Researcher: A tryptophan stands out at this site, on a helix of an ImmA/IrrE family metallo-endopeptidase from unclassified Candidatus Saccharibacteria. The sequence may be just one domain of the protein, and the binder is a nanobody.

Target: MAATITLSSIVKQLTRDYPRYRFQTGDVFSWSYHSQTITYIDEESPAAVAQLLHETAHAILGHHHYTRDIDLITIERQAWEAAIHQLAPNYNIILTMDDDVVQDALDTYRKWLHARSTCPTCGAVGIETAKHHYHCLLCTGNWRVNEARSCELRRYRK

Starting nanobody: QVQLVESGGGLVQAGGTLKLSCAASGSISNIQIMAWYRQAPGKQRELVASINKYGSTDYADSVKGRFTISKDNAENTLYLRMNSLKPEDTAVYYCKATAFDGFRLYAYWGQGTQVTVSS

Predicted starting complex, target first:
């Protein structure tokens, strides 16, 4: 007998299973380490359910800090892996790494990393040598970047 | 940032047809899903229909076969064609878009358009 899987039913079950976290509605999906709060959008869709599990995975994994730009993408992939393999099966949700919702979310980080790691002088790939500092693998130039998570990327050549 | 403006609501007799429009502007390339919701007086807001960026649609059972959601990508406009309208369809209809702003997925709402179906 198949039960209807809804966002509201999943939130109810997660709240029961993880009482140490606060689950609240809002206009964004997020995890806040400081407030131990998972915020979700009240939307009945498979994408919203997947994103809810993703944010809950950040909570379970204790994600808080990262040091390098590539570490952020690793953290996000880890959260998706936990959502897929640890959380989704417990709530009868089918979710895989190849799903569009997962790859679309990871693409935001890939585009961000690509933009910051592209040498402003020659267009070749750079590597991060310190937080927000990049070195070109072809022309040996250096540049700094702003955080650019929710604003325009800026690259400073000194 | 996505901004949504609804139009096309009004008064119609039972059995009639209306077509709602929702014009999207701003960072529209980041939209993952668009939807129509409705809220009747004294009731909770409910999903009517949704369409994702790949064209896949979903409908509430109460409107299946009567309502059609569609999107014109050239005009960045979401539509809801409502046929065989019933007094029970009377509500404020809201356009919603769910879109990335940076790494986070946000919900954006229009201001709503009134649909009134007279018996």
């Amino acid at each position: 007998m198949a039960a209807t899987i809804t966002l509201s039913s999943i939130v109810k079950q997660l709240t029961r299973d993880y009482p140490r976290y606060r689950f609240q509605t809002g206009d964004v999906f997020s995890w806040s380490y400081h407030s131990q709060t998972i915020t979700y959008i009240d939307e009945e869709s498979p994408a919203a359910v997947a994103q809810l599990l993703h944010e809950t995975a950040h909570a379970i994994l204790g994600h808080h800090h990262y040091t390098r730009d590539i570490d952020l993408i690793t953290i996000e992939r880890q959260a998706w892996e936990a959502a897929i393999h640890q959380l989704a099966p417990n709530y009868n949700i089918i979710l895989t790494m190849d799903d569009d919702v997962v790859q679309d979310a990871l693409d935001t980080y890939r585009k961000w990393l690509h933009a910051r790691s592209t040498c402003p002088t020659c267009g070749a790939v750079g590597i991060e040598t310190a937080k927000h500092h990049y070195h070109c693998l072809l022309c040996t130039g250096n540049w700094r970047v702003n955080e650019a998570r929710s604003c325009e990327l800026r690259r400073y050549r000194k | 940032q996505v901004q949504l403006v609804e139009s096309g609501g009004g008064l119609v007799q039972a059995g009639g047809t209306l077509k709602l429009s929702c014009a999207a502007s701003g960072s529209i390339s980041n939209i993952q899903i668009m939807a129509w919701y409705r809220q009747a007086p004294g009731k909770q807001r409910e999903l009517v229909a949704s369409i994702n960026k790949y064209g896949s649609t979903d409908y509430a059972d109460s409107v299946k076969g009567r309502f059609t959601i569609s999107k014109d990508n050239a005009e960045n406009t979401l539509y809801l064609r409502m046929n065989s309208l019933k007094p029970e369809d009377t509500a404020v209809y809201y356009c919603k878009a769910t879109a990335f702003d940076g790494f986070r997925l946000y919900a954006y709402w229009g201001q709503g358009t009134q649909v009134t179906v007279s018996s």

How do they meet?

Modeller: All the structures and binding effects here are computed predictions, not measurements. Numbering runs sequentially along each chain, without an antibody scheme. The tryptophan is the target's W112, part of a patch that receives F103 from the binder's CDR3. That loop also runs along the target's D27 to S30, while the binder's K53 and K96 form salt bridges with the target's D104 and E43, respectively. Each round is compared with the reference, the best design so far.

Researcher: What does N30G do in the binder's CDR1, where the asparagine has no lasting contact with the target?

Modeller: It is expected to enhance affinity, so it enters the reference. Glycine makes no stable contact either. It may let the loop bend more comfortably, but the contacts don't explain the gain.

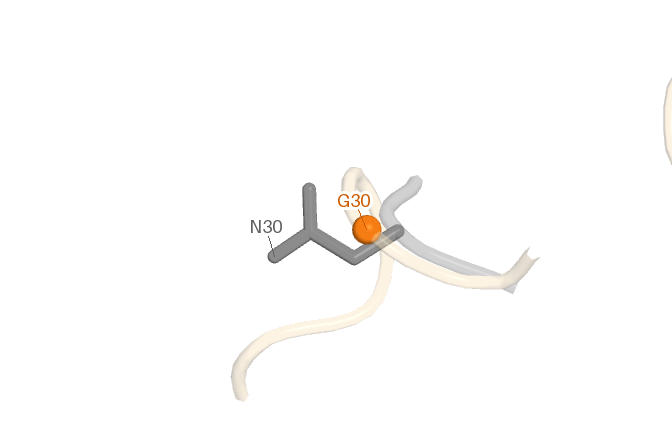
N30G in close-up, with no target residue near enough to draw; close-ups show the old side chain gray, the new one orange and target residues blue. The close-ups each come from a single predicted structure, whose polar contacts are dashed; only those that persist from model to model count as bonds in the text.

Researcher: The binder's F103 nestles among the target's L72, T108, Y109, W112 and R149. What about F103Y?

Modeller: That is a far poorer predicted binder, with no reliable placement on the target. Tyrosine adds only a hydroxyl, but burying one is costly without a hydrogen-bond partner, and this largely hydrophobic patch may offer neither partner nor room.

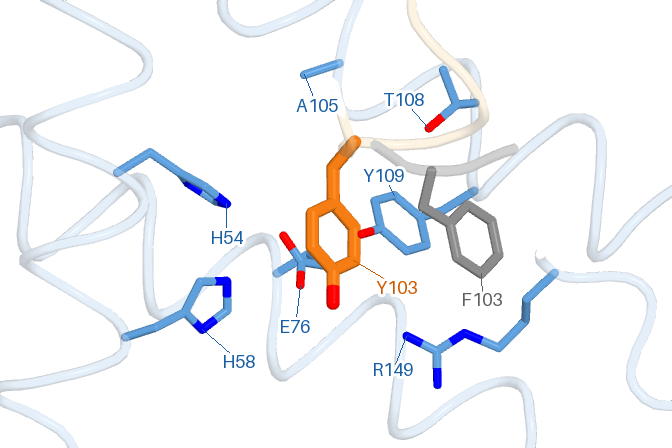
F103Y overlaid on the reference pose, near the target's E76, T108, Y109 and R149.

Researcher: Next door, the binder's R104 lies against the target's V28 and S30. How does R104M fare?

Modeller: It is expected to hurt badly, and the binding mode becomes uncertain. Methionine keeps a long, flexible chain but drops the charged tip, so covering the valine may be only part of arginine's job.

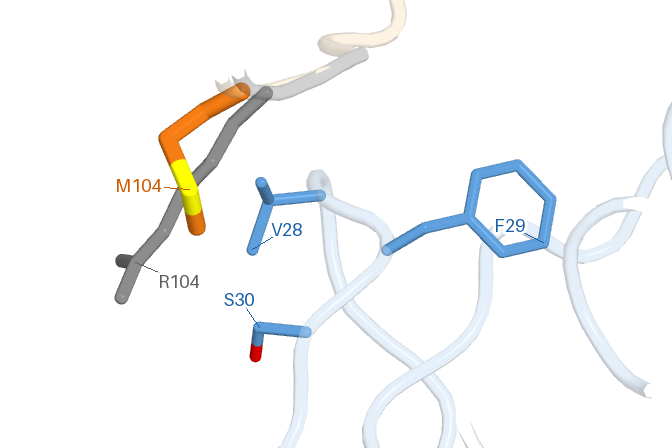
R104M beside the target's V28, F29 and S30.

Researcher: In CDR3, A107 makes a backbone-to-backbone hydrogen bond with the target's D27 and touches both D27 and I41. What happens with A107E?

Modeller: Expect a large reduction in affinity. No dependable complex emerges. Glutamate probably crowds a spot sized for a methyl group, and it would bring negative charge close to the target's D27.

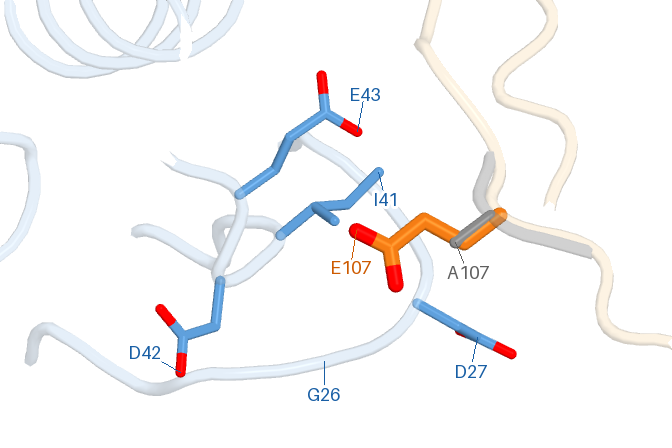
A107E overlaid on the reference pose, near the target's D27, I41, D42 and E43.

Researcher: The binder's T98, also in CDR3, hydrogen-bonds to the target's E43. And T98S?

Modeller: The serine version is a much poorer predicted binder and has no well-defined pose. Since the hydroxyl remains, I infer that threonine's methyl matters, perhaps by filling space or orienting the hydrogen bond.

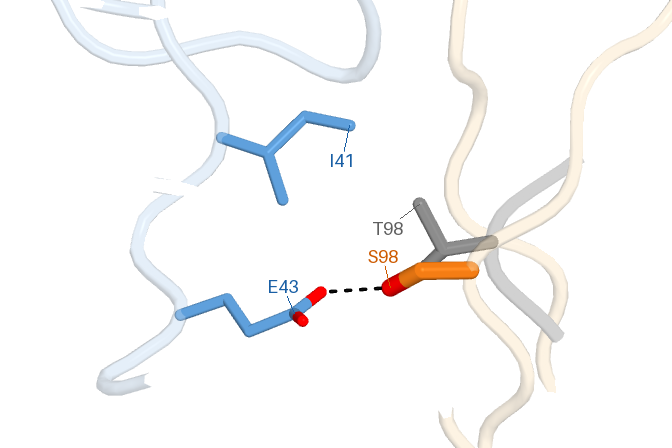
T98S with the target's I41 and E43.

Researcher: What does R104T do to the binder, replacing the arginine that rests on the target's V28 and S30?

Modeller: It is expected to reduce affinity sharply, leaving the nanobody's position unresolved. Threonine is polar but short and neutral. Like methionine it lacks the positive charge, which may be useful on a target this acidic around the site.

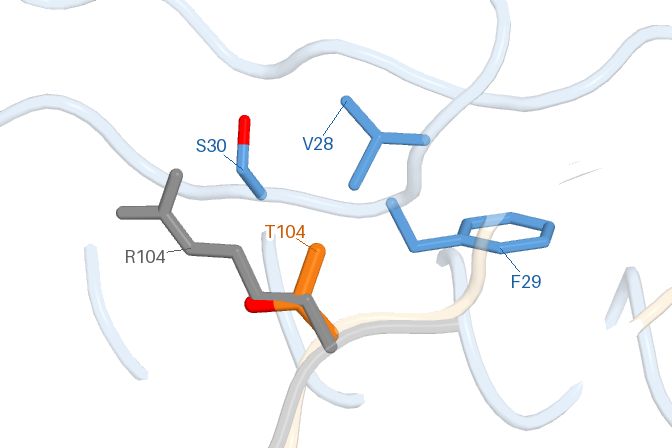
R104T overlaid on the reference pose, by the target's V28, F29 and S30.

Researcher: And A107G, at the binder's alanine that meets the target's D27 and I41?

Modeller: This is expected to hurt a great deal, and no convincing arrangement is found. Glycine could still make the backbone hydrogen bond, but it loses the methyl and loosens the chain. Taken with glutamate, that suggests a close fit for alanine.

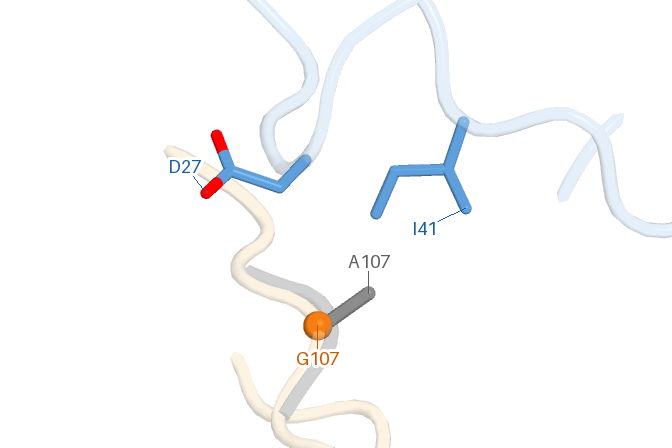
A107G overlaid on the reference pose, next to the target's D27 and I41.

Researcher: How about R104L, with leucine in place of the binder's arginine over the target's V28 and S30?

Modeller: Predicted binding is far poorer, again without a trustworthy pose. Leucine ought to suit a valine neighbour, so hydrophobic contact alone seems insufficient. Arginine's charge or reach may matter, although it has no salt bridge to the target here.

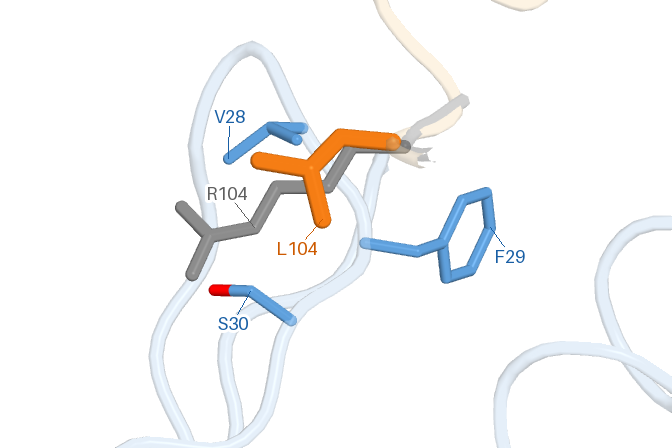
R104L alongside the target's V28, F29 and S30.

Researcher: This round pairs Y54L with Y106S. In CDR2, Y54 leans on the target's D100 and hydrogen-bonds to its D104; in CDR3, Y106 covers the target's V28. What follows?

Modeller: Together they are expected to reduce affinity greatly, and the complex is poorly defined. Leucine cannot make the side-chain hydrogen bond, and serine would leave the valine less covered. Either or both could be responsible.

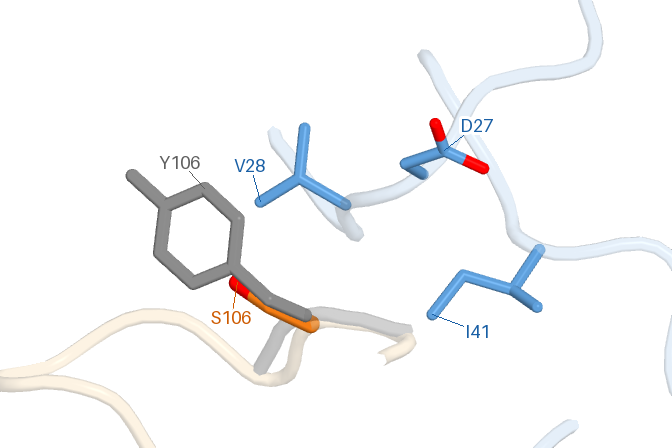
Y106S, one of the paired substitutions, near the target's D27, V28 and I41.

Researcher: Take Y54Q with L105N. The binder's Y54 contacts the target's D100 and D104, and its L105 both rests on the target's F29 and hydrogen-bonds to it through the backbone. What is the result?

Modeller: A much poorer predicted binder, which cannot be placed with confidence. Asparagine would put a polar amide against an aromatic ring that leucine suits well. That is a plausible cause, but I can't separate it from the glutamine's effect.

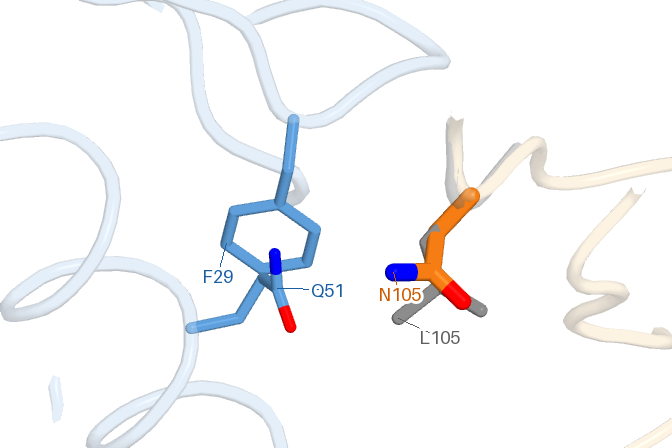
L105N, one of the paired substitutions, overlaid on the reference pose by the target's F29 and Q51.

Researcher: What if T98M replaces the binder's threonine that hydrogen-bonds to the target's E43?

Modeller: Affinity is expected to fall steeply, and no settled pose remains. Methionine has no hydroxyl and needs more room. With the serine result, this suggests the position needs both threonine's hydrogen bond and its compact, branched shape.

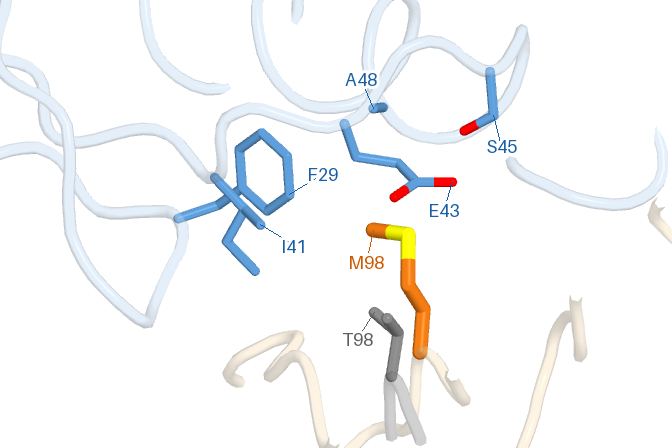
T98M among the target's F29, I41, E43 and S45.

Researcher: What about Y54N by itself, given the binder tyrosine's contact with the target's D100 and hydrogen bond to its D104?

Modeller: That is a far better predicted binder, and it becomes the reference, retaining N30G. The asparagine has no persistent target contact. However, the binder's Q32 now hydrogen-bonds to the target's D104, and its T98 packs against the target's E43. Removing the bulky ring may let neighbouring loops settle closer. Leucine and glutamine also removed it, but each came with a CDR3 substitution, so their own effects are unknown.

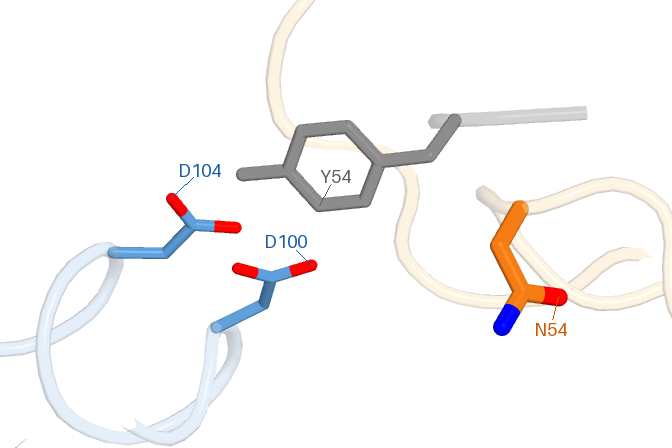
Y54N with the target's D100 and D104.

Researcher: In this reference, the binder's L105 keeps its backbone bond to the target's F29 and touches F29 and Q51. How does L105I compare?

Modeller: It is expected to hurt severely, with no credible binding mode. Isoleucine is equally hydrophobic but branches nearer the backbone, which may spoil the fit against the target's F29. Leucine's shape seems to count.

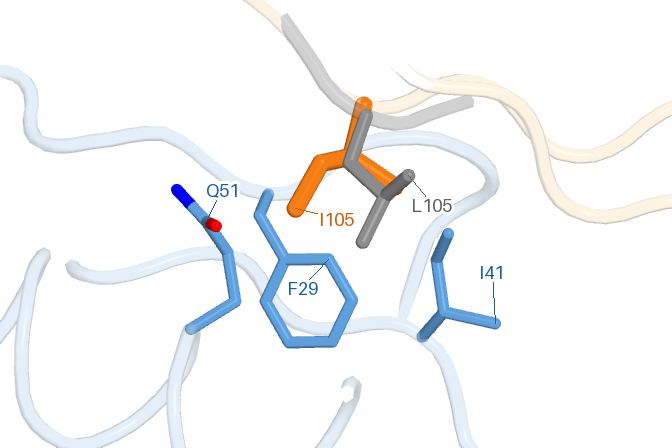
L105I overlaid on the reference pose, near the target's F29, I41 and Q51.

Researcher: The binder's R104 and Y106 both lie on the target's V28. What do R104Y and Y106F do together?

Modeller: The pair makes a far poorer predicted binder, whose placement is uncertain. One substitution trades a charge for a ring and the other removes a hydroxyl. This round alone cannot tell those effects apart.

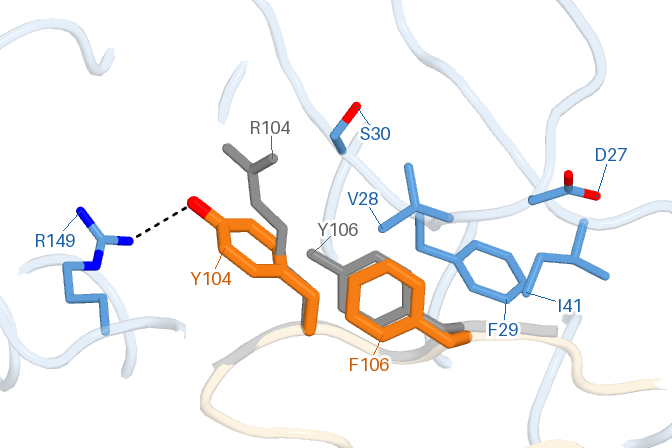
R104Y and Y106F near the target's D27, V28, F29 and S30.

Researcher: Then what of R104Y alone, changing just the binder's arginine on the target's V28?

Modeller: It too is expected to reduce affinity heavily, and it yields no reliable pose. It is enough to account for the previous result, leaving Y106F unjudged. Methionine, threonine, leucine and tyrosine all lack arginine's flexible, positively charged end, which may be the common cause.

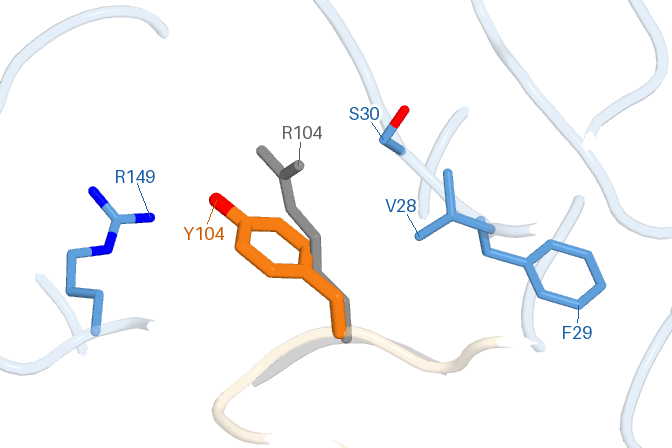
R104Y by the target's V28, F29, S30 and R149.

Researcher: In CDR3, F100 spreads over the target's V101, D104, A105 and T108. What comes of F100L?

Modeller: It is expected to hurt considerably. Leucine still meets the target's D104 and T108 but not V101 or A105. The binder's I33 gains packing against the target's E43, yet its Q32 loses the bond to the target's D104 and its F103 loses the target's L72. The broad ring probably seats the neighbouring residues as well as covering the helix.

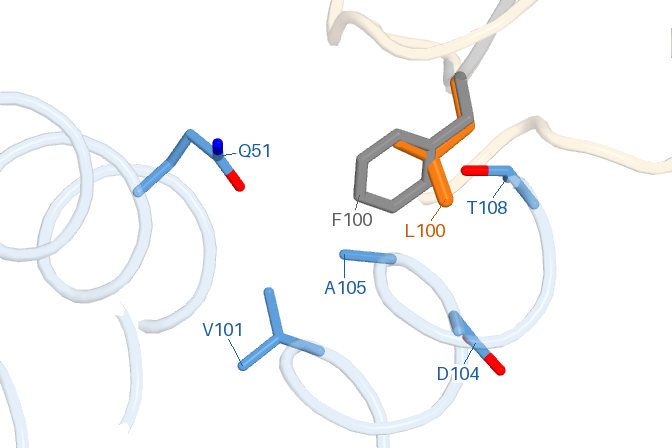
F100L facing the target's V101, D104, A105 and T108.

Researcher: Consider N52S with F100I. N52, in CDR2, just grazes the target's P46, while the binder's F100 covers that same helical surface. How do they fare?

Modeller: Predicted binding is much poorer. Serine has no stable target contact, isoleucine only brushes the target's D104 and T108, and the binder's Q32 again loses its hydrogen bond. The resemblance to F100L suggests the missing ring matters, though N52S may contribute.

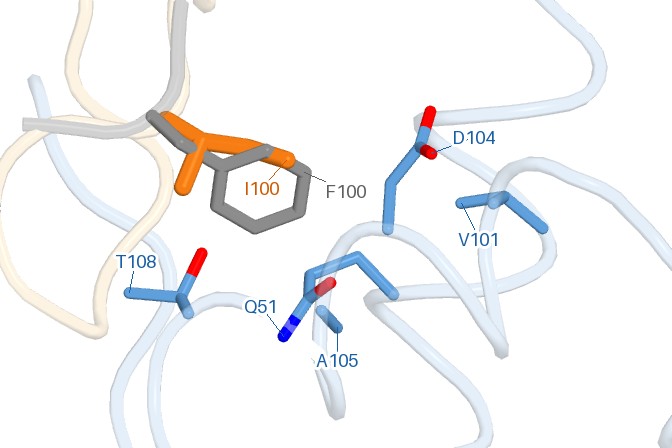
F100I, one of the paired substitutions, opposite the target's V101, D104, A105 and T108.

Researcher: Now I33T with D101E. In CDR1, I33 lightly touches the target's E43 and S45; in CDR3, D101 has no lasting target contact. What is the effect?

Modeller: The combination is expected to help, and both substitutions join the reference. The binder's T33 packs against the target's E43, its E101 skims the target's R149, and its Q32 gains contact with the target's V101. A smaller, polar threonine may suit the acidic neighbour, and glutamate may reach further toward the arginine, but neither can be credited alone.

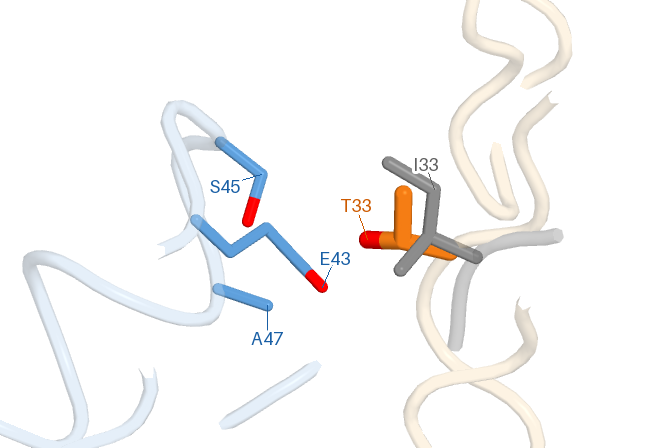
I33T, one of the paired substitutions, near the target's E43, S45 and A47.

Researcher: Which design comes out best overall?

Modeller: The one carrying N30G, I33T, Y54N and D101E. It is a far better predicted binder than the starting nanobody, with a confidently modelled interface.

Final nanobody: QVQLVESGGGLVQAGGTLKLSCAASGSISGIQTMAWYRQAPGKQRELVASINKNGSTDYADSVKGRFTISKDNAENTLYLRMNSLKPEDTAVYYCKATAFEGFRLYAYWGQGTQVTVSS

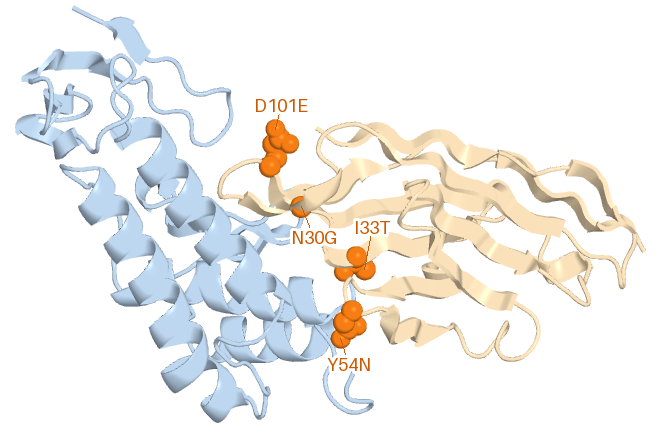
The whole final complex, with the target pale blue, the binder pale orange and side chains that differ from the start as orange spheres.

Researcher: So what does this target want from a binder?

Modeller: The predictions favor a closely fitted CDR3. The binder needs phenylalanine at 103 for the patch around the target's L72, Y109 and W112, and another at 100 across the target's V101, D104 and A105. Leucine at 105 and alanine at 107 suit the backbone pairing with the target's F29 and D27. Arginine at 104 is favored over the target's V28, beside a tyrosine at 106 that is never tested alone.

The acidic residues take polar partners: the binder's K96 and T98 for the target's E43, and its K53 and Q32 for the target's D104. The gains come from around this core, with the binder's glycine at 30, asparagine at 54, and threonine at 33 together with glutamate at 101.

In the binder, the predictions argue against tyrosine at 54 or 103, aliphatic replacements at 100, neutral ones at 104, and resizing 98 or 107. Even substitutions as conservative as T98S and L105I are expected to cost much of the fit.